Researcher: A phenylalanine on a helix of ImpM, a protein phosphatase from Ideonella sakaiensis, sits amid the site where our nanobody is modelled to dock.

The target sequence is: MALGLYGKLPCQGDFVSRRLPWEFTQAWDDWLQAGLAQARTAIGADWHQTYLTAPLWRFQLAPGVLGAGGWAGLWFASVDRVGRQFPLTLVEPLPEGWRDRYVVLEQDEAYFPVEDVALRGLDPRIAFDAFDRSIESRSLLASVPSAALASVSSGLEAVSIDIDQIGARLLRLAADVDAGAALRTAQTAGRAESCFFTWGNEHHGPMLLRCSGLPSAAEFRGFLDGRWP

The starting nanobody is: QVQLVESGGGLVQAGGSLRLSCAASGSDFSTSTVGWYRQAPGKQRELVAAINILGSKLYADSVKGRFTISRDNAKNTVYLQMNSLKPGDTAVYYCNLKDIPGLDEKQYWGQGTQVTVSS

The predicted pose of the binder on its target:
């Protein structure tokens, strides 16, 4: 399993996509486009500063959120070579039949080096092929216990979640909280959910969001400015 | 010219605490990954803890739950709070800063500070 990527980065003139099925990238792009459009309207005059300083978010999508499989990744605000705004996402599929909802998200040993490499993508002078090789050589699953990976069987039926059904639950965390412990406590529901985590930025502390399906376009601004409806 | 200056080492009884500091100059500290490595005599230098620009933290298994890394970007300083110290924690502790322009990682090291834990 290897990380794919989708979105924009400053060294490229247009969208890039690597190692992701079209069905994932189409749905993810639709969500981001709708969310960014509504967030831009809602944020208004502060849009450019808010977007360019938005925090990086780790995420994990349960099976049924975007198709039959699960996903784990991160995304952050980016631009193309001429400054057109669109996030960069690094993401990989979870094994078929994956049941441990947030175990990947809490693996700092896996995320730490991926976050460092991901942020190098914001340097407009980076060679894209070198960046892509650095991403391809990594996996968020490297720290996941082998028993969790090996115990999963194929054949789980996809669960379709109505995306306009909003069940977001936000936790604002103290700066010194053990985020891994908070995530482990949150693993009590067996529904098709998305979970997003950030350490925040200069304006906001750490946040953990759980949502049935993906957050709506109306909620999307919260990823950027911390103001959740 | 990047410089890293460690302080806070010393002799401590087992079960005690120490707080290491590393002040950085000559670099853009706020865009660097910083951390602590240690080396005991006759052993390889090993990672103790690191903290990246986002605040994500990484710890060696041997120190998890006992050591805490933090950074103060306004002071260009990284800290290592070491609690419940054991004789096996005895080593020279080195500050490390990774300045990563593009994908050519540049690393910088301090001179080290001795930590000695007596039984």
């Amino acid at each position: 399993m290897a990380l794919g990527l989708y979105g924009k980065l400053p060294c490229q003139g247009d969208f890039v996509s690597r190692r992701l099925p079209w069905e994932f990238t189409q749905a993810w792009d639709d969500w981001l486009q709708a969310g960014l459009a509504q967030a831009r309207t809602a944020i208004g005059a502060d849009w450019h500063q808010t977007y360019l300083t938005a925090p990086l978010w780790r995420f994990q999508l349960a099976p049924g959120v975007l198709g039959a499989g699960g996903w784990a990744g991160l995304w952050f605000a980016s631009v193309d070579r001429v400054g057109r705004q669109f996030p960069l996402t690094l993401v990989e599929p979870l094994p078929e039949g994956w049941r441990d909802r947030y175990v990947v998200l809490e693996q700092d040993e896996a995320y730490f080096p991926v976050e460092d490499v991901a942020l190098r993508g914001l340097d407009p002078r980076i060679a894209f092929d070198a960046f892509d090789r650095s991403i391809e050589s990594r996996s968020l699953l490297a720290s996941v216990p082998s028993a969790a990976l090996a115990s999963v069987s194929s054949g789980l039926e996809a669960v379709s979640i109505d995306i306009d059904q909003i069940g977001a639950r936000l936790l604002r965390l103290a700066a010194d909280v053990d985020a891994g412990a908070a995530l482990r406590t949150a693993q009590t529901a067996g529904r098709a959910e998305s979970c997003f985590f950030t350490w925040g930025n200069e304006h906001h502390g750490p946040m953990l969001l759980r949502c049935s399906g993906l957050p709506s376009a109306a909620e999307f601004r919260g990823f950027l400015d911390g103001r959740w409806p | 010219q990047v410089q890293l200056v460690e302080s806070g080492g010393g002799l401590v009884q087992a079960g005690g605490s120490l707080r290491l500091s590393c002040a950085a100059s000559g670099s853009d500290f706020s865009t660097s990954t910083v951390g602590w490595y240690r080396q005991a005599p006759g052993k390889q230098r090993e990672l103790v803890a690191a903290i990246n620009i986002l605040g994500s933290k990484l710890y060696a298994d041997s120190v998890k739950g006992r050591f805490t890394i933090s950074r103060d970007n306004a002071k260009n300083t990284v800290y290592l709070q070491m609690n419940s110290l054991k004789p096996g924690d005895t080593a020279v502790y080195y500050c490390n800063l990774k300045d990563i322009p593009g994908l050519d990682e540049k690393q910088y090291w301090g001179q080290g500070t001795q930590v000695t834990v007596s039984s």

Modeller: Every structure and binding effect here is a computer prediction, not a measurement. Numbering is sequential along each chain, with no antibody scheme.

Researcher: In the binder's CDR2 loop, N52 rests on that phenylalanine, target F112, and hydrogen-bonds to target E115. How is predicted binding affected by N52M?

Modeller: Negatively, by a wide margin. No reliable docked arrangement emerges. Methionine is longer and lacks the amide, so it probably cannot replace the bond to E115.

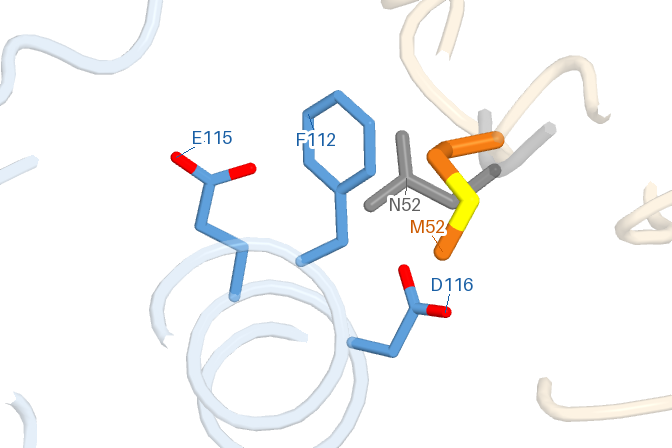
N52M beside target F112, E115 and D116, with the old side chain gray, the new one orange and target residues blue. The close-ups each come from a single predicted structure, whose polar contacts are dashed; the description keeps to bonds found in a majority of the models.

Researcher: Binder L58, also in CDR2, lies against target E109 and F112. Is the L58N variant's modelled binding stronger or weaker?

Modeller: Stronger, so it becomes the current lead. N58 touches target D108 and F112. Binder N52 gains target L119, binder L54 trades target E115 for F76, and binder K57's backbone bonds to target R58, while binder S56 loses its bonds to target R58 and E115. A small polar residue may suit this acidic edge and let the loop resettle.

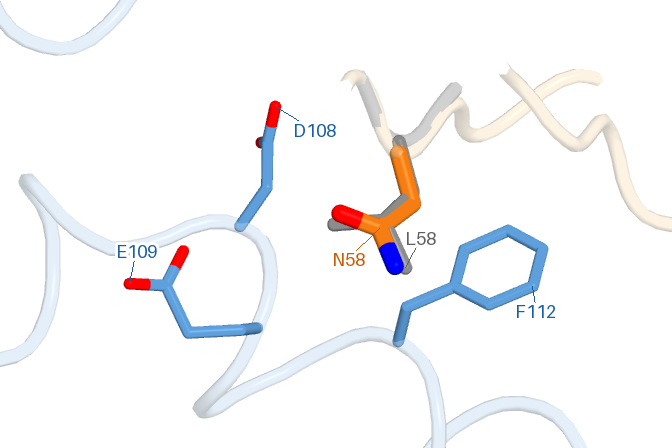
L58N with target D108, E109 and F112, the old binder laid onto the new pose.

Researcher: Binder S56 now only grazes target L56, R58, F112, E115 and W199. Your verdict on S56G: a help, a hindrance, or neither?

Modeller: A large predicted hindrance, with no dependable pose. Such light contacts hardly explain it, though glycine may make CDR2 too flexible.

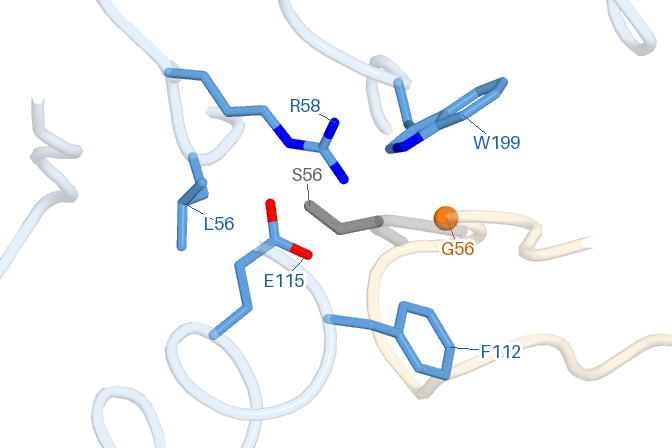
S56G with target L56, R58, F112, E115 and W199.

Researcher: CDR2's I53 leans on target L119. What does I53F do to binding?

Modeller: It weakens predicted binding. The ring reaches target L122 as well as L119, and binder S56 bonds to target E115, but binder N58 leaves target D108. The bulkier group may fit this helix less comfortably despite its reach.

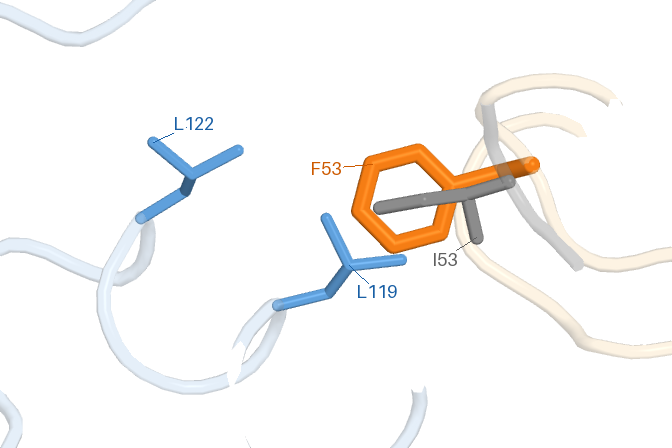
I53F with target L119 and L122.

Researcher: Binder K57 lies against target W199, and its backbone hydrogen-bonds to target R58 and W199. How is binding affected by K57T?

Modeller: Very negatively in the prediction, which finds no convincing placement. Threonine branches close to the main chain and might disturb those bonds, or may simply lack lysine's length.

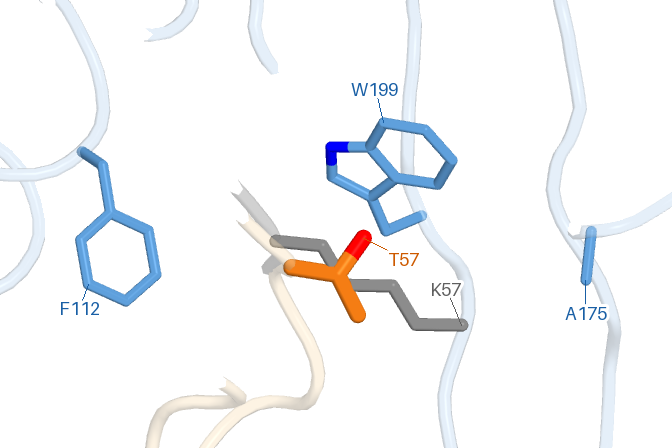
K57T with target F112, A175 and W199.

Researcher: CDR2's L54 nestles among target L56, F76 and L119. Pick the word for L54A's expected binding: stronger or weaker?

Modeller: Neither; about equal, so leucine stays. Alanine still touches target L56 and L119, and binder S56 gains a bond to target E115. The F76 contact goes, as do binder K57's bond to target R58 and binder N58's contact with target D108. None of those seems indispensable.

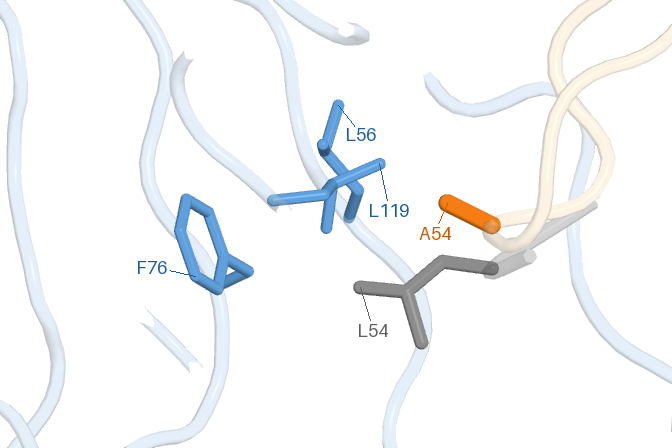
L54A with target L56, F76 and L119.

Researcher: In the current lead, N52 touches target F112 and L119 and bonds to E115. Would you call N52R a help, a hindrance, or neither?

Modeller: A severe hindrance, as computed, leaving no trustworthy pose. Arginine could in principle pair with E115, but is probably too long for this space.

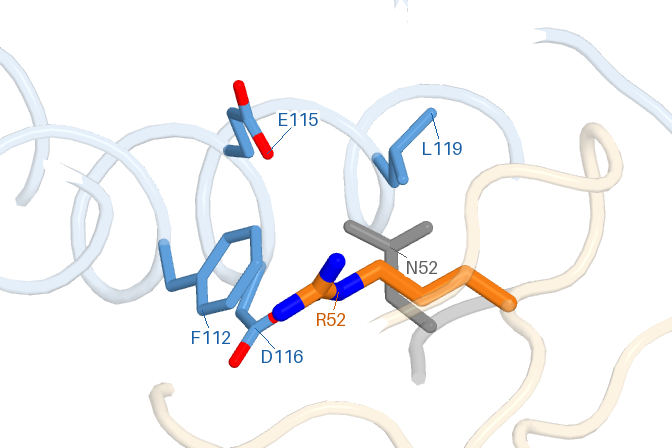
N52R with target F112, E115, D116 and L119.

Researcher: CDR2's Y59 rests against target W199. What does Y59E do to binding?

Modeller: Nothing notable; predicted binding holds steady, and tyrosine stays. E59 gives up W199 and makes a backbone hydrogen bond to target D108, while binder T68 meets target D176. Placing glutamate near the similarly negative D108 may offset those gains.

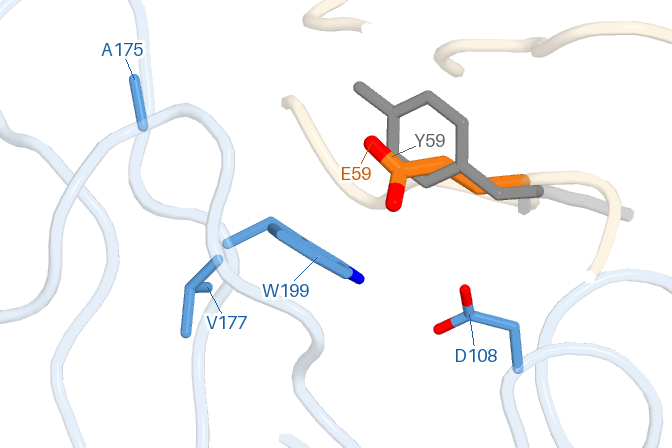
Y59E with target D108, A175, V177 and W199.

Researcher: Back to binder K57, with its packing on target W199 and backbone bonds to target R58 and W199. How does K57A affect modelled binding?

Modeller: Negatively, and heavily. Alanine keeps the W199 packing and bond but loses R58. Binder N52 loses its bond to target E115, and binder K64 leaves target D178. Binder S56 bonds to E115 and binder N73's backbone to target E202, although binder D72 brings a like charge near E202. Since threonine also fares badly, lysine's length or positive charge probably helps seat the binder on this acidic surface.

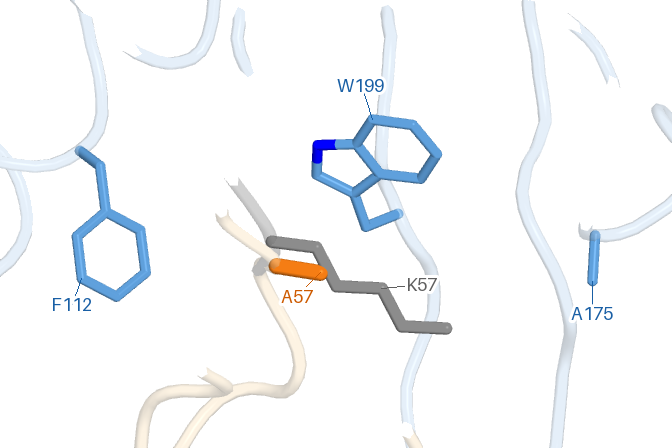
K57A with target F112, A175 and W199.

Researcher: Binder N58 contacts target D108 and F112. Stronger or weaker with N58K?

Modeller: Weaker, by prediction. Lysine keeps only F112. Binder L54 swaps target F76 for E115, and binder S56 engages target R58 and F112, while binder N52 loses target L119 and binder K57 its bond to R58. Much of the L58N rearrangement reverses, suggesting that compact size matters more here than complementary charge.

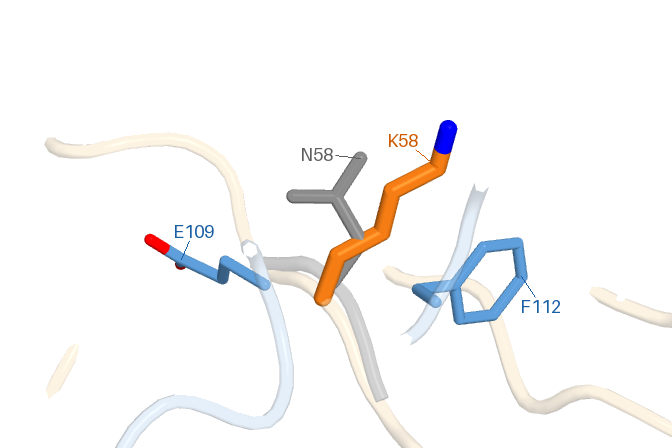
N58K with target E109 and F112, the old binder laid onto the new pose.

Researcher: N52E puts an acid where the binder's amide meets target F112, E115 and L119. Could you give me your verdict: help, hindrance, or neither?

Modeller: A major predicted hindrance, with no credible docking. Repulsion from target E115 and D116 may contribute, but neutral and positive replacements suffer too, which points to asparagine's size and bonding geometry.

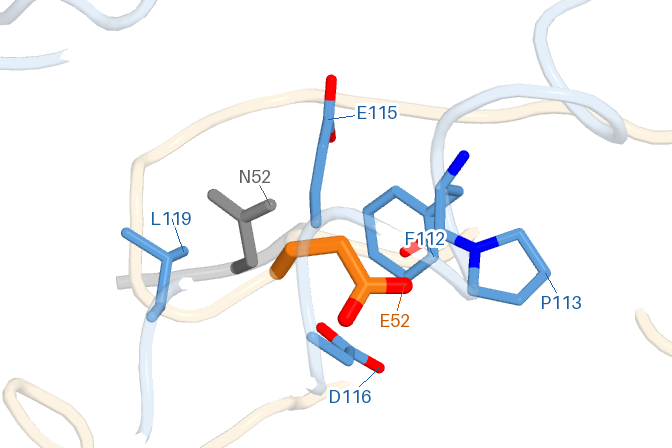
N52E laid onto the earlier design's pose, with target F112, P113, E115, D116 and L119.

Researcher: S56K lengthens the binder serine that brushes target L56, R58, F112, E115 and W199. What does it do to binding?

Modeller: It greatly weakens computed binding, and the placement becomes uncertain. Lysine may be crowded or repelled by target R58. Taken with glycine, that suggests a need for a side chain, but a small one.

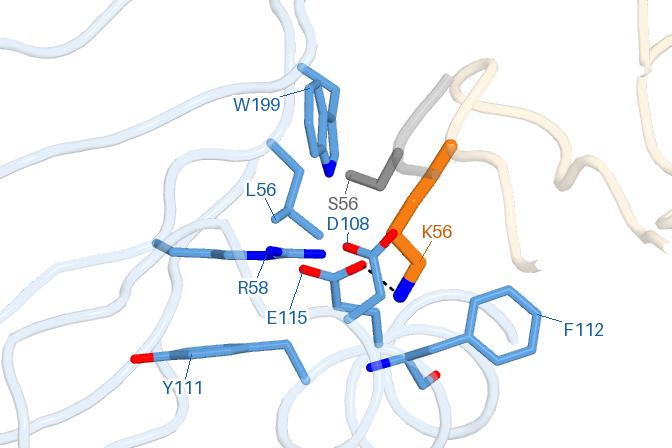
S56K with target L56, R58, D108, Y111, F112, E115 and W199.

Researcher: Y59H changes the binder ring that lies on target W199. How is binding affected?

Modeller: It isn't, really, in the prediction, so the current lead stands. Histidine leaves W199 and only skims target D108. As with glutamate, the tyrosine's packing looks dispensable.

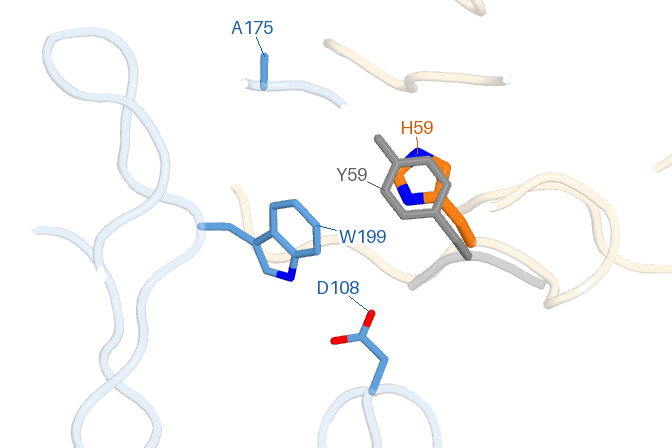
Y59H with target D108, A175 and W199.

Researcher: L54I moves a branch in the binder side chain touching target L56, F76 and L119. Which word fits, stronger or weaker?

Modeller: Weaker, far weaker as modelled. The binder shifts, with I54 on target L56 and E115. Binder S56 bonds to target R58 and E115, but binder N52 loses target L119, and binder K57 loses its backbone bonds to target R58 and W199. Because alanine is tolerated, awkward branching near the backbone is a likelier cause than lost hydrophobic contact.

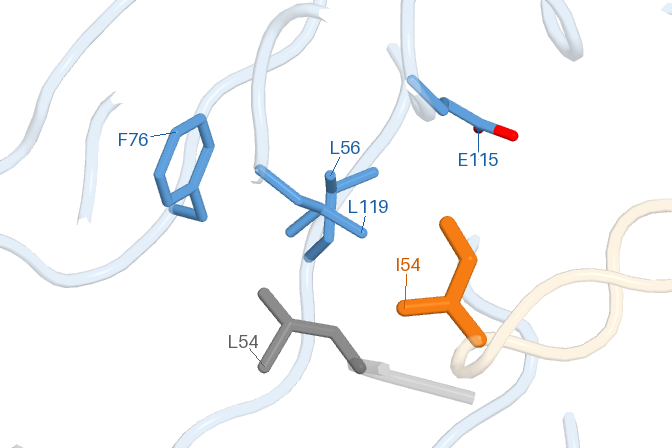
L54I with target L56, F76, E115 and L119.

Researcher: And L54P, at that same binder leucine against target L56, F76 and L119: a help, a hindrance, or neither?

Modeller: A predicted hindrance. Proline keeps target L56 and L119, but the pose moves. Binder N52 bonds to target F112's backbone and trades target L119 for D116, which binder I53's backbone also bonds. Binder K57 loses target R58, and binder N58 loses target D108. Proline's constrained backbone probably reshapes the loop.

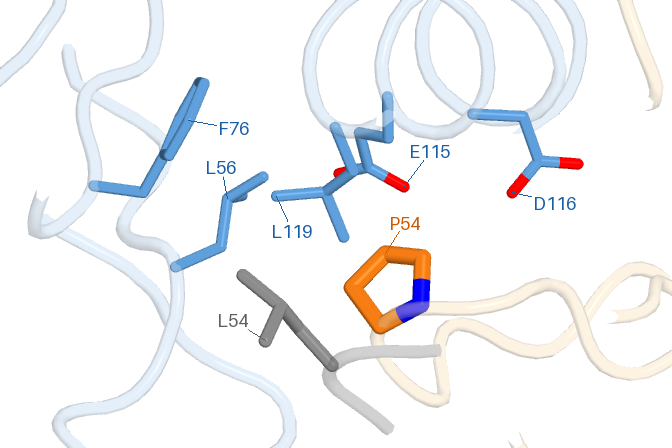
L54P with target L56, F76, E115, D116 and L119.

Researcher: CDR2's G55 scarcely reaches target W199. What does G55Y do to binding?

Modeller: It strengthens predicted binding, and joins L58N in the current lead. Tyrosine lies against N201 and E202 in a target loop, and the backbone of G102, in the binder's CDR3, gains a hydrogen bond to target D123. The ring likely covers surface that glycine leaves unused, without displacing existing contacts.

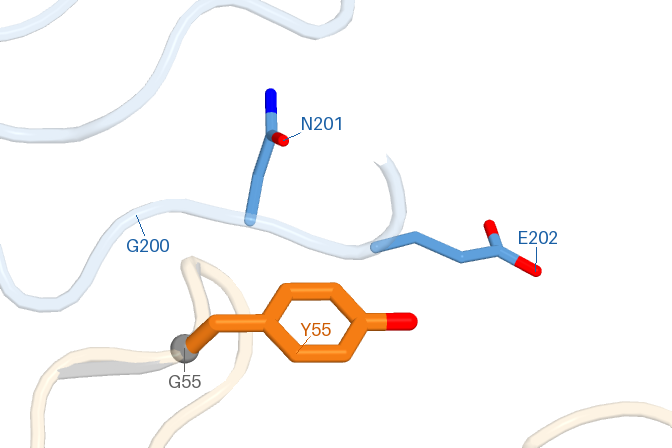
G55Y with target G200, N201 and E202.

Researcher: CDR3's I100 sits against target D116, L119 and R120. How is expected binding affected by I100V?

Modeller: Hardly at all, so isoleucine stays. Valine retains only R120, suggesting that this residue's other contacts add little.

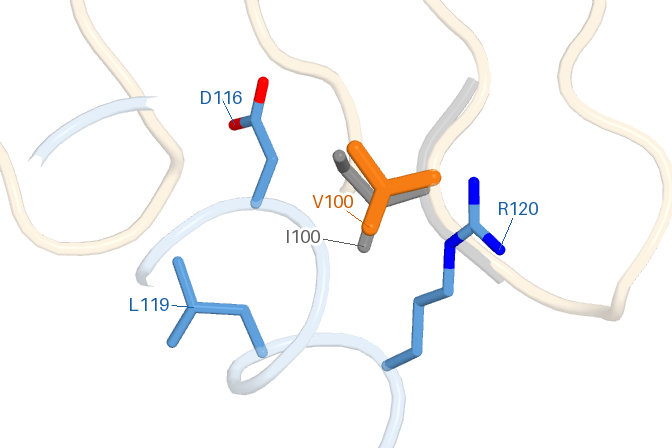
I100V with target D116, L119 and R120.

Researcher: Which design comes out best overall?

Modeller: The one with the mutations L58N/G55Y, predicted to bind far better than the start, with a confidently modelled interface.

Its sequence is: QVQLVESGGGLVQAGGSLRLSCAASGSDFSTSTVGWYRQAPGKQRELVAAINILYSKNYADSVKGRFTISRDNAKNTVYLQMNSLKPGDTAVYYCNLKDIPGLDEKQYWGQGTQVTVSS

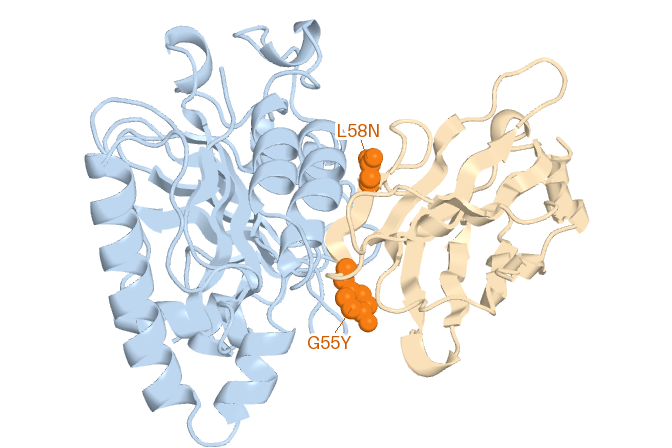
The final complex, with the target pale blue, the binder pale orange and the side chains changed from the start as orange spheres.

Researcher: So what does this target want from a binder?

Modeller: The predictions favor a closely fitted CDR2 against the target helix bearing F112, E115 and L119. Binder T33, A50, N52 and N58 surround F112, while binder I53 and L54 cover L119. CDR3 extends the interface, including a salt bridge from binder E105 to target R120.

On the binder, they favor a short amide at 52 for target E115, serine at 56, lysine at 57 beside target W199, a compact polar residue at 58, and tyrosine at 55 reaching target N201 and E202. Binder position 54 accepts leucine or alanine, and 59 and 100 tolerate the changes tried. They disfavor longer side chains at 52, phenylalanine at 53, isoleucine or proline at 54, glycine or lysine at 56, and shortening 57. Nearby target acids are not reason enough to add positive charge at binder 52 or 58, where fit appears to come first.